Tuning a nanobody interface, mutation by mutation

The target is the Activator of Hsp90 ATPase homologue 1/2-like C-terminal domain-containing protein from a Thermoplasmata archaeon.

Target sequence: MEVITIVQEIELAGSPSTVYEAYMDGAQHAEFTGMPAESDPREGGKMMAGGGYIHGTYTELVPGKRIVQTWHAADFPEGQDSRLELELEPTGTGTLLRMTHSGVPEDIRDEIDEGWKRHYWNLLARYLAGDVGN

Starting nanobody sequence (both chains are numbered sequentially): QVQLQESGGGLVQPGGSLRLSCAASGFTLSTYNMRWYRQAPGEEREFVAFIRRKSGYTNYADSVKGRFTISRDNGKNTLYLQMNSLKPEDTAVYFCVAGDGFRPASWGQGTQVTVSS

Modelled complex:
Amino acid sequence: MEVITIVQEIELAGSPSTVYEAYMDGAQHAEFTGMPAESDPREGGKMMAGGGYIHGTYTELVPGKRIVQTWHAADFPEGQDSRLELELEPTGTGTLLRMTHSGVPEDIRDEIDEGWKRHYWNLLARYLAGDVGN
Amino acid sequence: QVQLQESGGGLVQPGGSLRLSCAASGFTLSTYNMRWYRQAPGEEREFVAFIRRKSGYTNYADSVKGRFTISRDNGKNTLYLQMNSLKPEDTAVYFCVAGDGFRPASWGQGTQVTVSS
Repeated sequence: MEVITIVQEIELAGSPSTVYEAYMDGAQHAEFTGMPAESDPREGGKMMAGGGYIHGTYTELVPGKRIVQTWHAADFPEGQDSRLELELEPTGTGTLLRMTHSGVPEDIRDEIDEGWKRHYWNLLARYLAGDVGN
Repeated sequence: QVQLQESGGGLVQPGGSLRLSCAASGFTLSTYNMRWYRQAPGEEREFVAFIRRKSGYTNYADSVKGRFTISRDNGKNTLYLQMNSLKPEDTAVYFCVAGDGFRPASWGQGTQVTVSS
């Protein structure tokens, strides 16, 4: 299976620490995505998201700056994990989140690329701007 | 609201064929990636087949490659699974699923396929 890398950037309200905790805390992750999530926020810790549709293991964590994990969605071939890297930088008015998602099966590239925007970054932006819930 | 209804399951002899259908309502099937999963008693749900919303690219679990074919008819808003050369190991409840790589949008109710040993 051929693999590809997806790169996305988004500017978010709030400090890098606030953005980091929104992703890393299971309760916040569940709230902004609208789906069950669990997170053991330490290197070697596991995460689950999308009500079980996504799972991964954190491999490098720098609080407020960098999250690296394995990432597997139910649509991936069995045993084929990808690598998700999130980097957070202050921008004066908020945080720039830069995502690098490598090892993505080529045949689901468009689904994953659009899904990050639709199910994560657009929702996270609303959550951090105080536009939560519905 | 997204609703999916499977049909076409039943009892079949080894080597036989079945075609499962999954009728979608409340959404346009072509706007979602579609999947078939199956679950045998006491087992976790297992991926079977995938068809991509835009390109129509397909992917299959190794255990069914060459025997099963996923397809769709956008005009009838229906997903299909053609199952040929059926084996007792294919016995399971089969589910169609609409999703987008991050979450299921809807699961069907399931249809039982039994391949007599």

Every structure and binding outcome described here comes from computation, not experiment.

Trial 1. The starting binder has no reliably modelled position on the target, so its contacts are unknown. What does mutating it with N33S/A105L do?

Prediction: The modelled interface improves greatly, and this design becomes the parent for further mutation. S33 in CDR1 hydrogen bonds to target D75, while L105 in CDR3 makes no consistent contact. A small hydroxyl may suit the space beside D75, but the two effects cannot be separated.

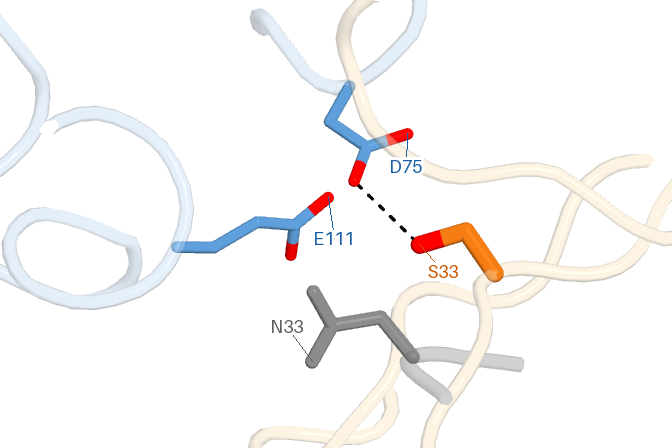
N33S near target D75 and E111, with the old side chain gray, the new one orange and target residues blue. Dashes in these pictures mark polar contacts in a single prediction; only those that persist from model to model count as bonds in the text.

Trial 2. Binder R52 in CDR2 hydrogen bonds to the target's D75 backbone, touches I108 and forms a salt bridge with D107. Binder R103 in CDR3 lies against target M35 and H119. How does R52L/R103K fare?

Prediction: Predicted binding is much weaker. K103 keeps its neighbors, but L52 meets target M1 and D107, and binder S33 loses its bond to D75. Leucine's inability to replace arginine's polar contacts probably contributes.

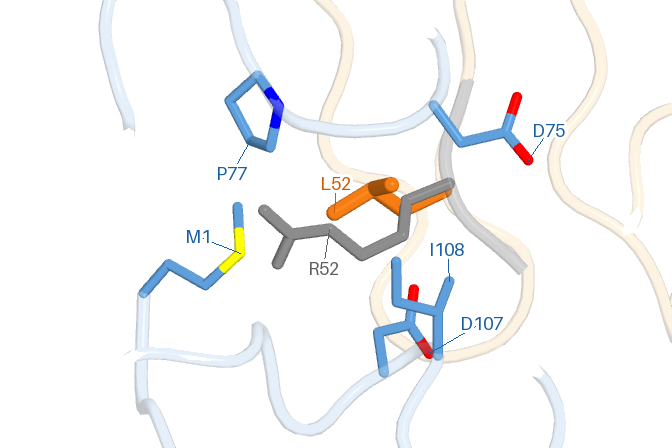
R52L near target M1, D75 and D107, with the old binder overlaid on the new pose.

Trial 3. In CDR2, binder R53 forms a salt bridge with target E111, and binder Y57 rests on target P77. What follows from R53K/Y57W?

Prediction: The pair is predicted to be strongly deleterious. K53 retains the salt bridge, and W57 keeps P77 while reaching target M1. These local contacts do not explain the result, though the loss of binder S33's bond to target D75 may matter.

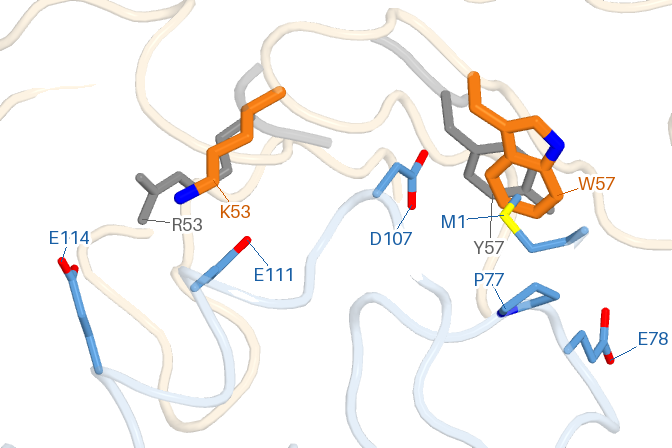
R53K/Y57W with target M1, P77 and E111.

Trial 4. Binder G101 bonds through its backbone to target E111, and binder R103 touches target M35 and H119. What is the effect of G101D/R103I?

Prediction: The modelled interface deteriorates sharply. The binder shifts, with D101 and the I103 backbone bonding to target H119, while binder S33 and D100 lose their hydrogen bonds. D101 also places a negative charge against target E111, which may be unfavorable.

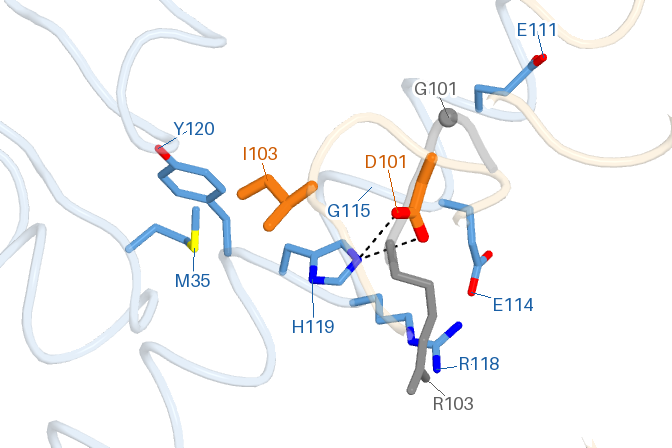
G101D/R103I near target E111, H119 and Y120, with the old binder overlaid on the new pose.

Trial 5. Binder R35 in CDR1 touches target A74 and bonds to its backbone, while binder F50 in CDR2 lies against target D75. What happens with R35I/F50I?

Prediction: The pair is predicted to stabilize the complex and is carried forward. I35 contacts target Y53, and I50 contacts target A74 and D75. Compact hydrophobic side chains seem to fit this patch well enough to offset the lost hydrogen bonding.

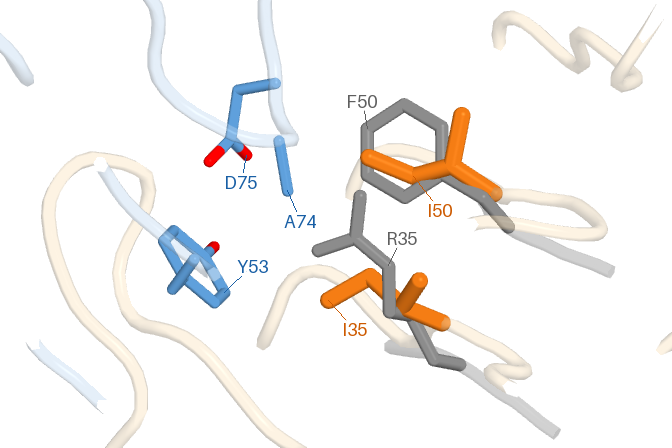
R35I/F50I with target Y53, A74 and D75.

Trial 6. Binder R52 still engages target D75, D107 and I108, and binder D100 in CDR3 hydrogen bonds to target H119. How does R52T/D100P compare with the parent?

Prediction: Predicted binding is far weaker. T52 only rests against D75, and P100 meets target G115 and H119 without the hydrogen bond. Binder S33 and I35 lose their contacts too. Removing polar interactions from two loops is a plausible cause.

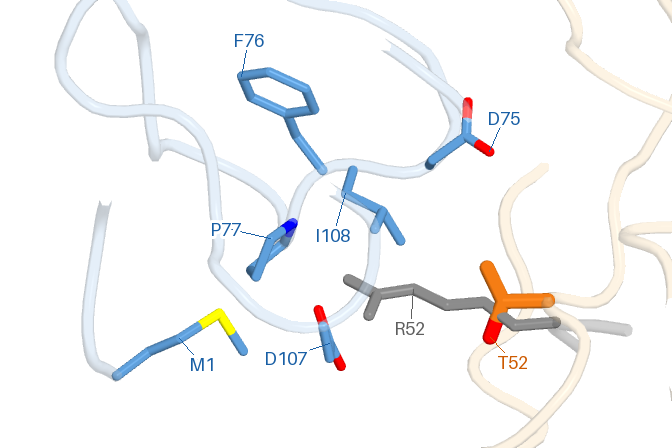
R52T with target D75, D107 and I108.

Trial 7. Binder K54 in CDR2 grazes target E111. Binder R103 bonds to the backbone of target T33 and touches M35 and H119. What does K54I/R103F do?

Prediction: The mutations are predicted to be beneficial, giving a new parent. I54 stays peripheral, while F103 settles among target M35, G50, I54 and H119. Binder D100 gains a salt bridge with target R118. An aromatic ring probably suits this largely nonpolar patch, although neither mutation is tested alone.

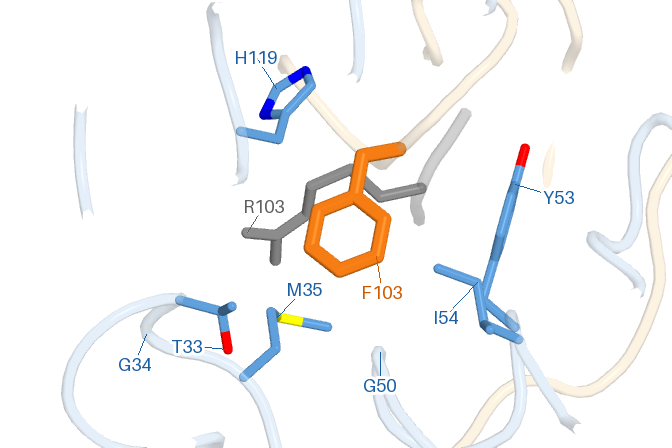
R103F with target M35, G50, I54 and H119.

Trial 8. Binder R52 now bonds to the backbones of target D75 and F76, and binder I54 skims target D107, I108 and E111. What comes of R52L/I54N?

Prediction: The pair is predicted to destabilize the complex greatly. L52 touches D75 without those bonds, and N54 hardly reaches E111. Binder S33, I35 and I50 also lose contacts, suggesting that the surrounding patch loosens.

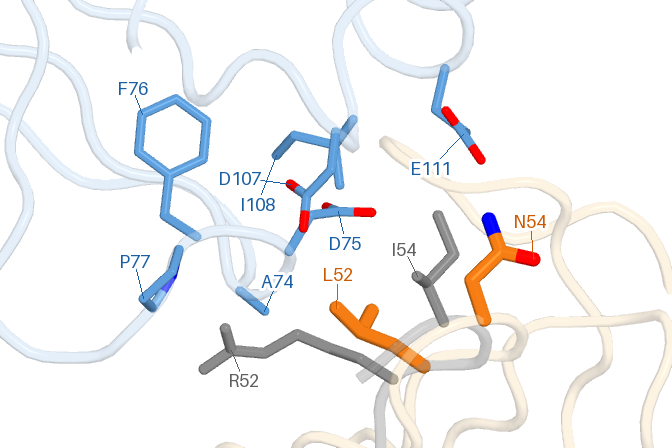
R52L/I54N with target D75, F76 and E111.

Trial 9. Binder F102 in CDR3 sits among target W71, I112, G115, W116, H119 and Y120, while binder R52 holds the target's D75 loop. How does R52K/F102W fare?

Prediction: The modelled interface deteriorates markedly. K52 forms salt bridges with target D75 and E111, and W102 keeps the pocket contacts, adding target I54 and a backbone bond to Y53. Yet binder S33 loses target D75, and binder I35 and Y37 lose Y53. The larger ring may disturb the neighboring fit.

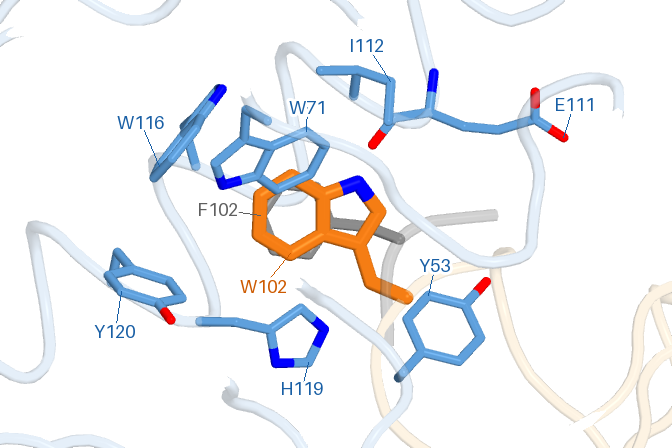
F102W with target Y53, W71, W116 and Y120.

Trial 10. With binder R52 on that same loop and F102 in its aromatic pocket, what is the effect of R52N/F102N?

Prediction: Predicted binding is much weaker. N52 still bonds to the target's D75 backbone, but not to F76. N102 reaches only target I112 and G115, leaving the aromatic residues behind. A small polar amide is probably a poor filler for this hydrophobic pocket.

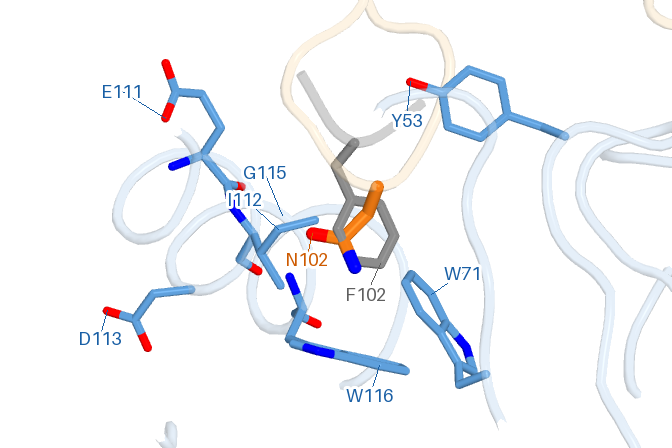
F102N with target W71, I112, G115 and W116.

Trial 11. Binder G101 lightly contacts target D75, E111 and I112, and binder R52 bonds to the target's D75 loop. What happens with R52K/G101D?

Prediction: This combination is predicted to be highly deleterious. K52 touches D75 but loses the backbone bonds, and D101 lies close to the acidic D75 and E111. Charge repulsion is a likely contributor, consistent with trial 4.

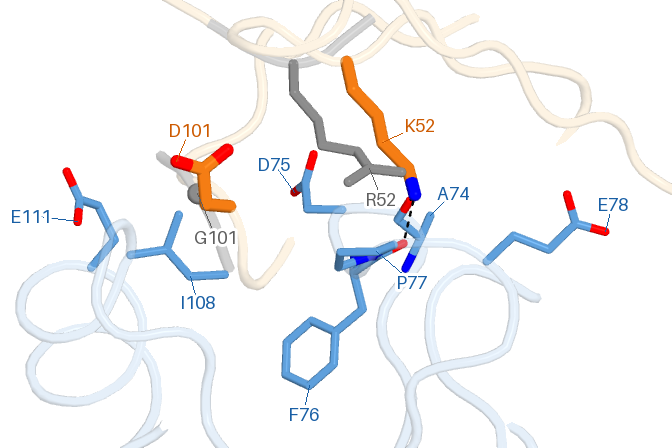
R52K/G101D with target D75, F76 and E111.

Trial 12. Binder R53 pairs with target E111. Binder N59 in CDR2 bonds to the backbones of target A74 and F76 and touches E78. What does R53G/N59R do?

Prediction: Predicted binding is weaker. R59 preserves those contacts and adds target P77, but G53 has no lasting contact. Binder Y37 loses its interactions, and binder D62 comes near the like-charged target E78. These changes may count for as much as the missing salt bridge.

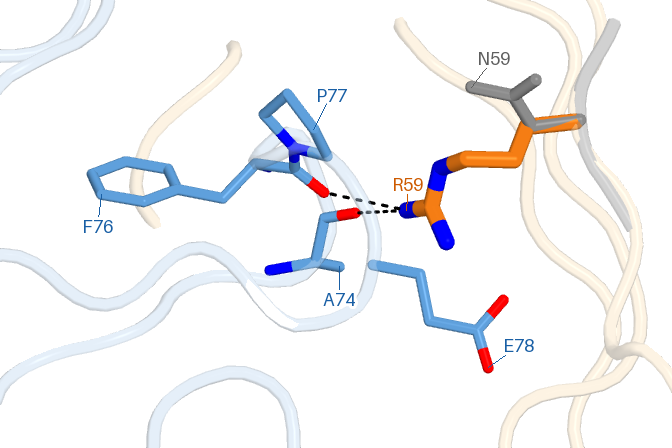
N59R near target A74, F76, P77 and E78, with the old binder overlaid on the new pose.

Trial 13. Binder S33 hydrogen bonds to target D75, and binder F102 fills the pocket by target W71 and W116. How does S33I/F102Y compare?

Prediction: The pair is predicted to destabilize the complex substantially. Y102 stays in the pocket and bonds to the backbones of target G115 and W116, while I33 only brushes target Y53, D75 and E111. Losing the serine bond, burying a tyrosine hydroxyl, or both could be responsible.

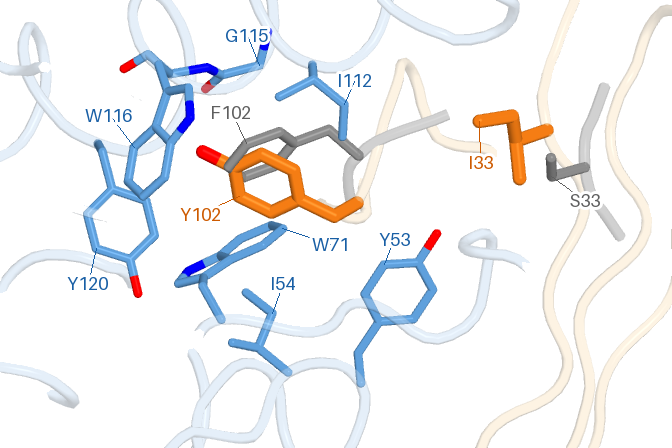
S33I/F102Y with target Y53, W71, G115 and W116.

Trial 14. Binder I50 lies against target Y53, A74 and D75, and binder R52 bonds to target D75 and F76. What follows from I50L/R52F?

Prediction: The modelled interface deteriorates severely, and the binder can no longer be placed reliably. There are no contacts to interpret, though phenylalanine cannot supply arginine's side-chain hydrogen bonds, and leucine branches differently from isoleucine.

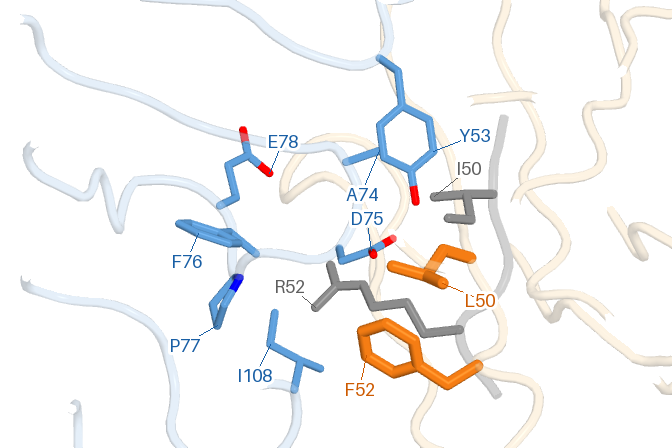
I50L/R52F with target Y53, A74, D75 and F76.

Trial 15. Binder S33 and R52 both hydrogen bond to target D75. What is the effect of S33N/R52Y?

Prediction: Predicted binding is far weaker, and the model settles on no dependable arrangement. The starting design, also hard to place, shared N33. Changing both partners of D75 may undermine this region, but no contacts are available to confirm it.

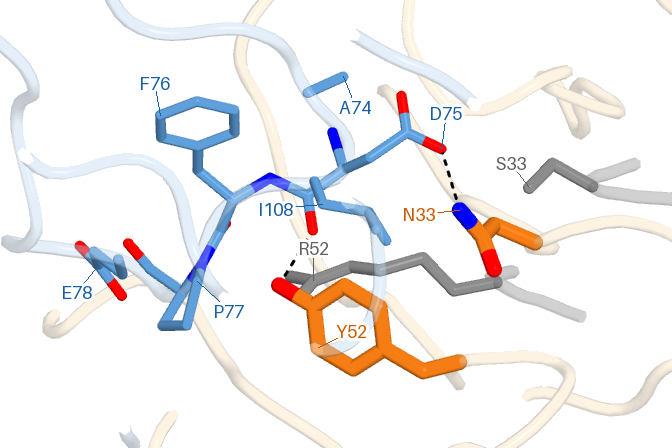
S33N/R52Y with target A74, D75 and F76.

Trial 16. Binder I50 and R52 together cover target Y53 and the stretch from A74 to F76. What happens with I50F/R52W?

Prediction: The mutations are predicted to be strongly deleterious, leaving the binder's placement uncertain. Two bulky rings may crowd the target loop. Earlier parents had a defined interface with F50, so that residue alone is an unlikely explanation.

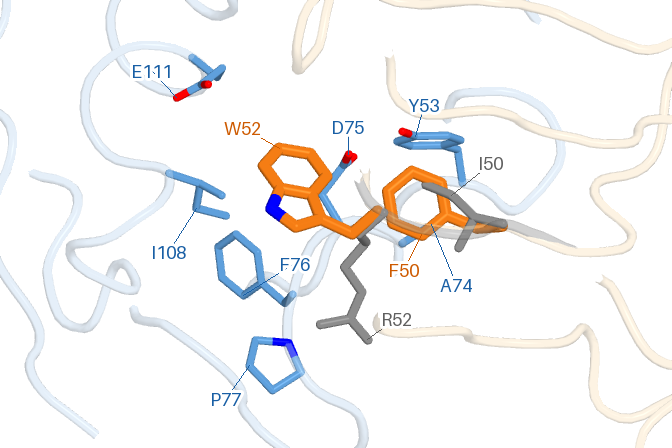
I50F/R52W near target Y53, A74, D75 and F76, with the variant overlaid on the earlier design's pose.

Trial 17. Binder R52 bonds to the backbones of target D75 and F76, and binder R53 forms a salt bridge with target E111. How does R52K/R53V fare?

Prediction: The pair is predicted to be roughly neutral, and the parent is retained. K52 only grazes target D75 and I108, V53 has no consistent contact, and binder Y57 gains target F76. Neither arginine therefore appears indispensable. The surrounding contacts survive here, which suggests that the partner mutations contributed to the earlier R52K outcomes.

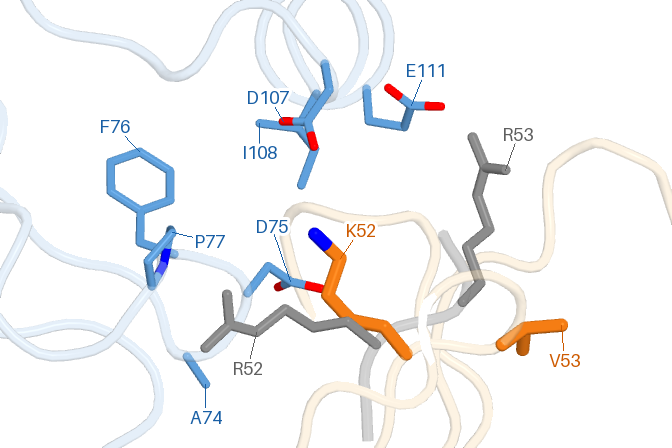
R52K/R53V with target D75, F76, I108 and E111.

Trial 18. Binder I35 rests on target Y53, while binder L105 makes glancing contact with target R118 and H119. What does I35T/L105Q do?

Prediction: The modelled interface deteriorates greatly. Q105 gains a hydrogen bond to H119, but T35 scarcely reaches Y53. Binder Y37 also loses Y53, and binder S33 loses target D75. The smaller, more polar threonine may give this cluster too little support.

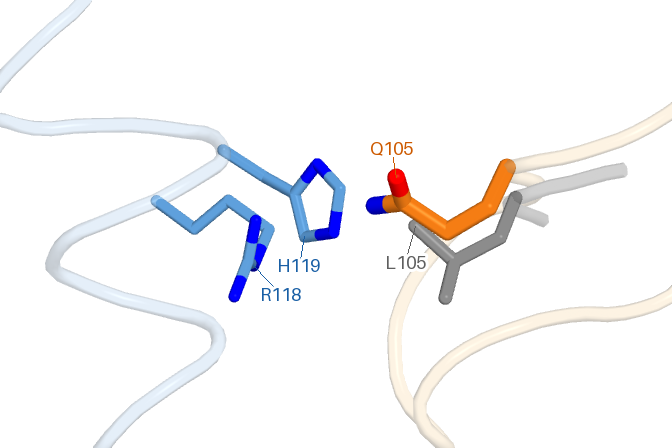
L105Q with target R118 and H119.

The best design overall comes from trial 7 and carries N33S/R35I/F50I/K54I/R103F/A105L. Its interface is confidently modelled, and its predicted binding is far stronger than that of the starting nanobody.

Final sequence: QVQLQESGGGLVQPGGSLRLSCAASGFTLSTYSMIWYRQAPGEEREFVAIIRRISGYTNYADSVKGRFTISRDNGKNTLYLQMNSLKPEDTAVYFCVAGDGFFPLSWGQGTQVTVSS

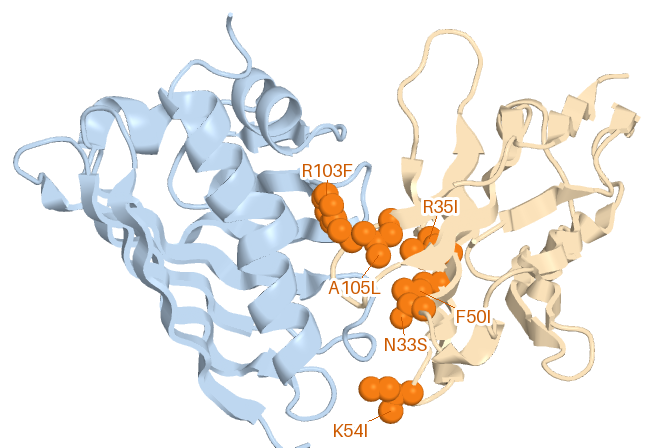
The final complex, with the target pale blue, the binder pale orange and side chains that differ from the start as orange spheres.

For this target, the predictions favor hydrophobic packing bordered by well-placed hydrogen bonds. In CDR3, they favor phenylalanine at binder position 102, in the pocket lined by target W71, I112, W116 and Y120, and at 103, against target M35 and I54. Nearby, binder D100 pairs with target R118 and H119. Isoleucines at binder positions 35 and 50, supported by framework Y37 and F47, cover the patch around target Y53 and A74.

Along the target's D75 loop, the predictions favor a small hydrogen-bonding serine at binder position 33, with binder R52 and N59 engaging the backbone. Lysine at 52 is tolerated in one pairing, whereas every variant with an uncharged residue there has much weaker predicted binding.

The predictions argue against aromatic rings at binder position 52, aspartate at 101, replacing F102, and gaining new bonds at the expense of contacts with target Y53 and D75. Because all mutations come in pairs, these preferences for individual positions remain inferences.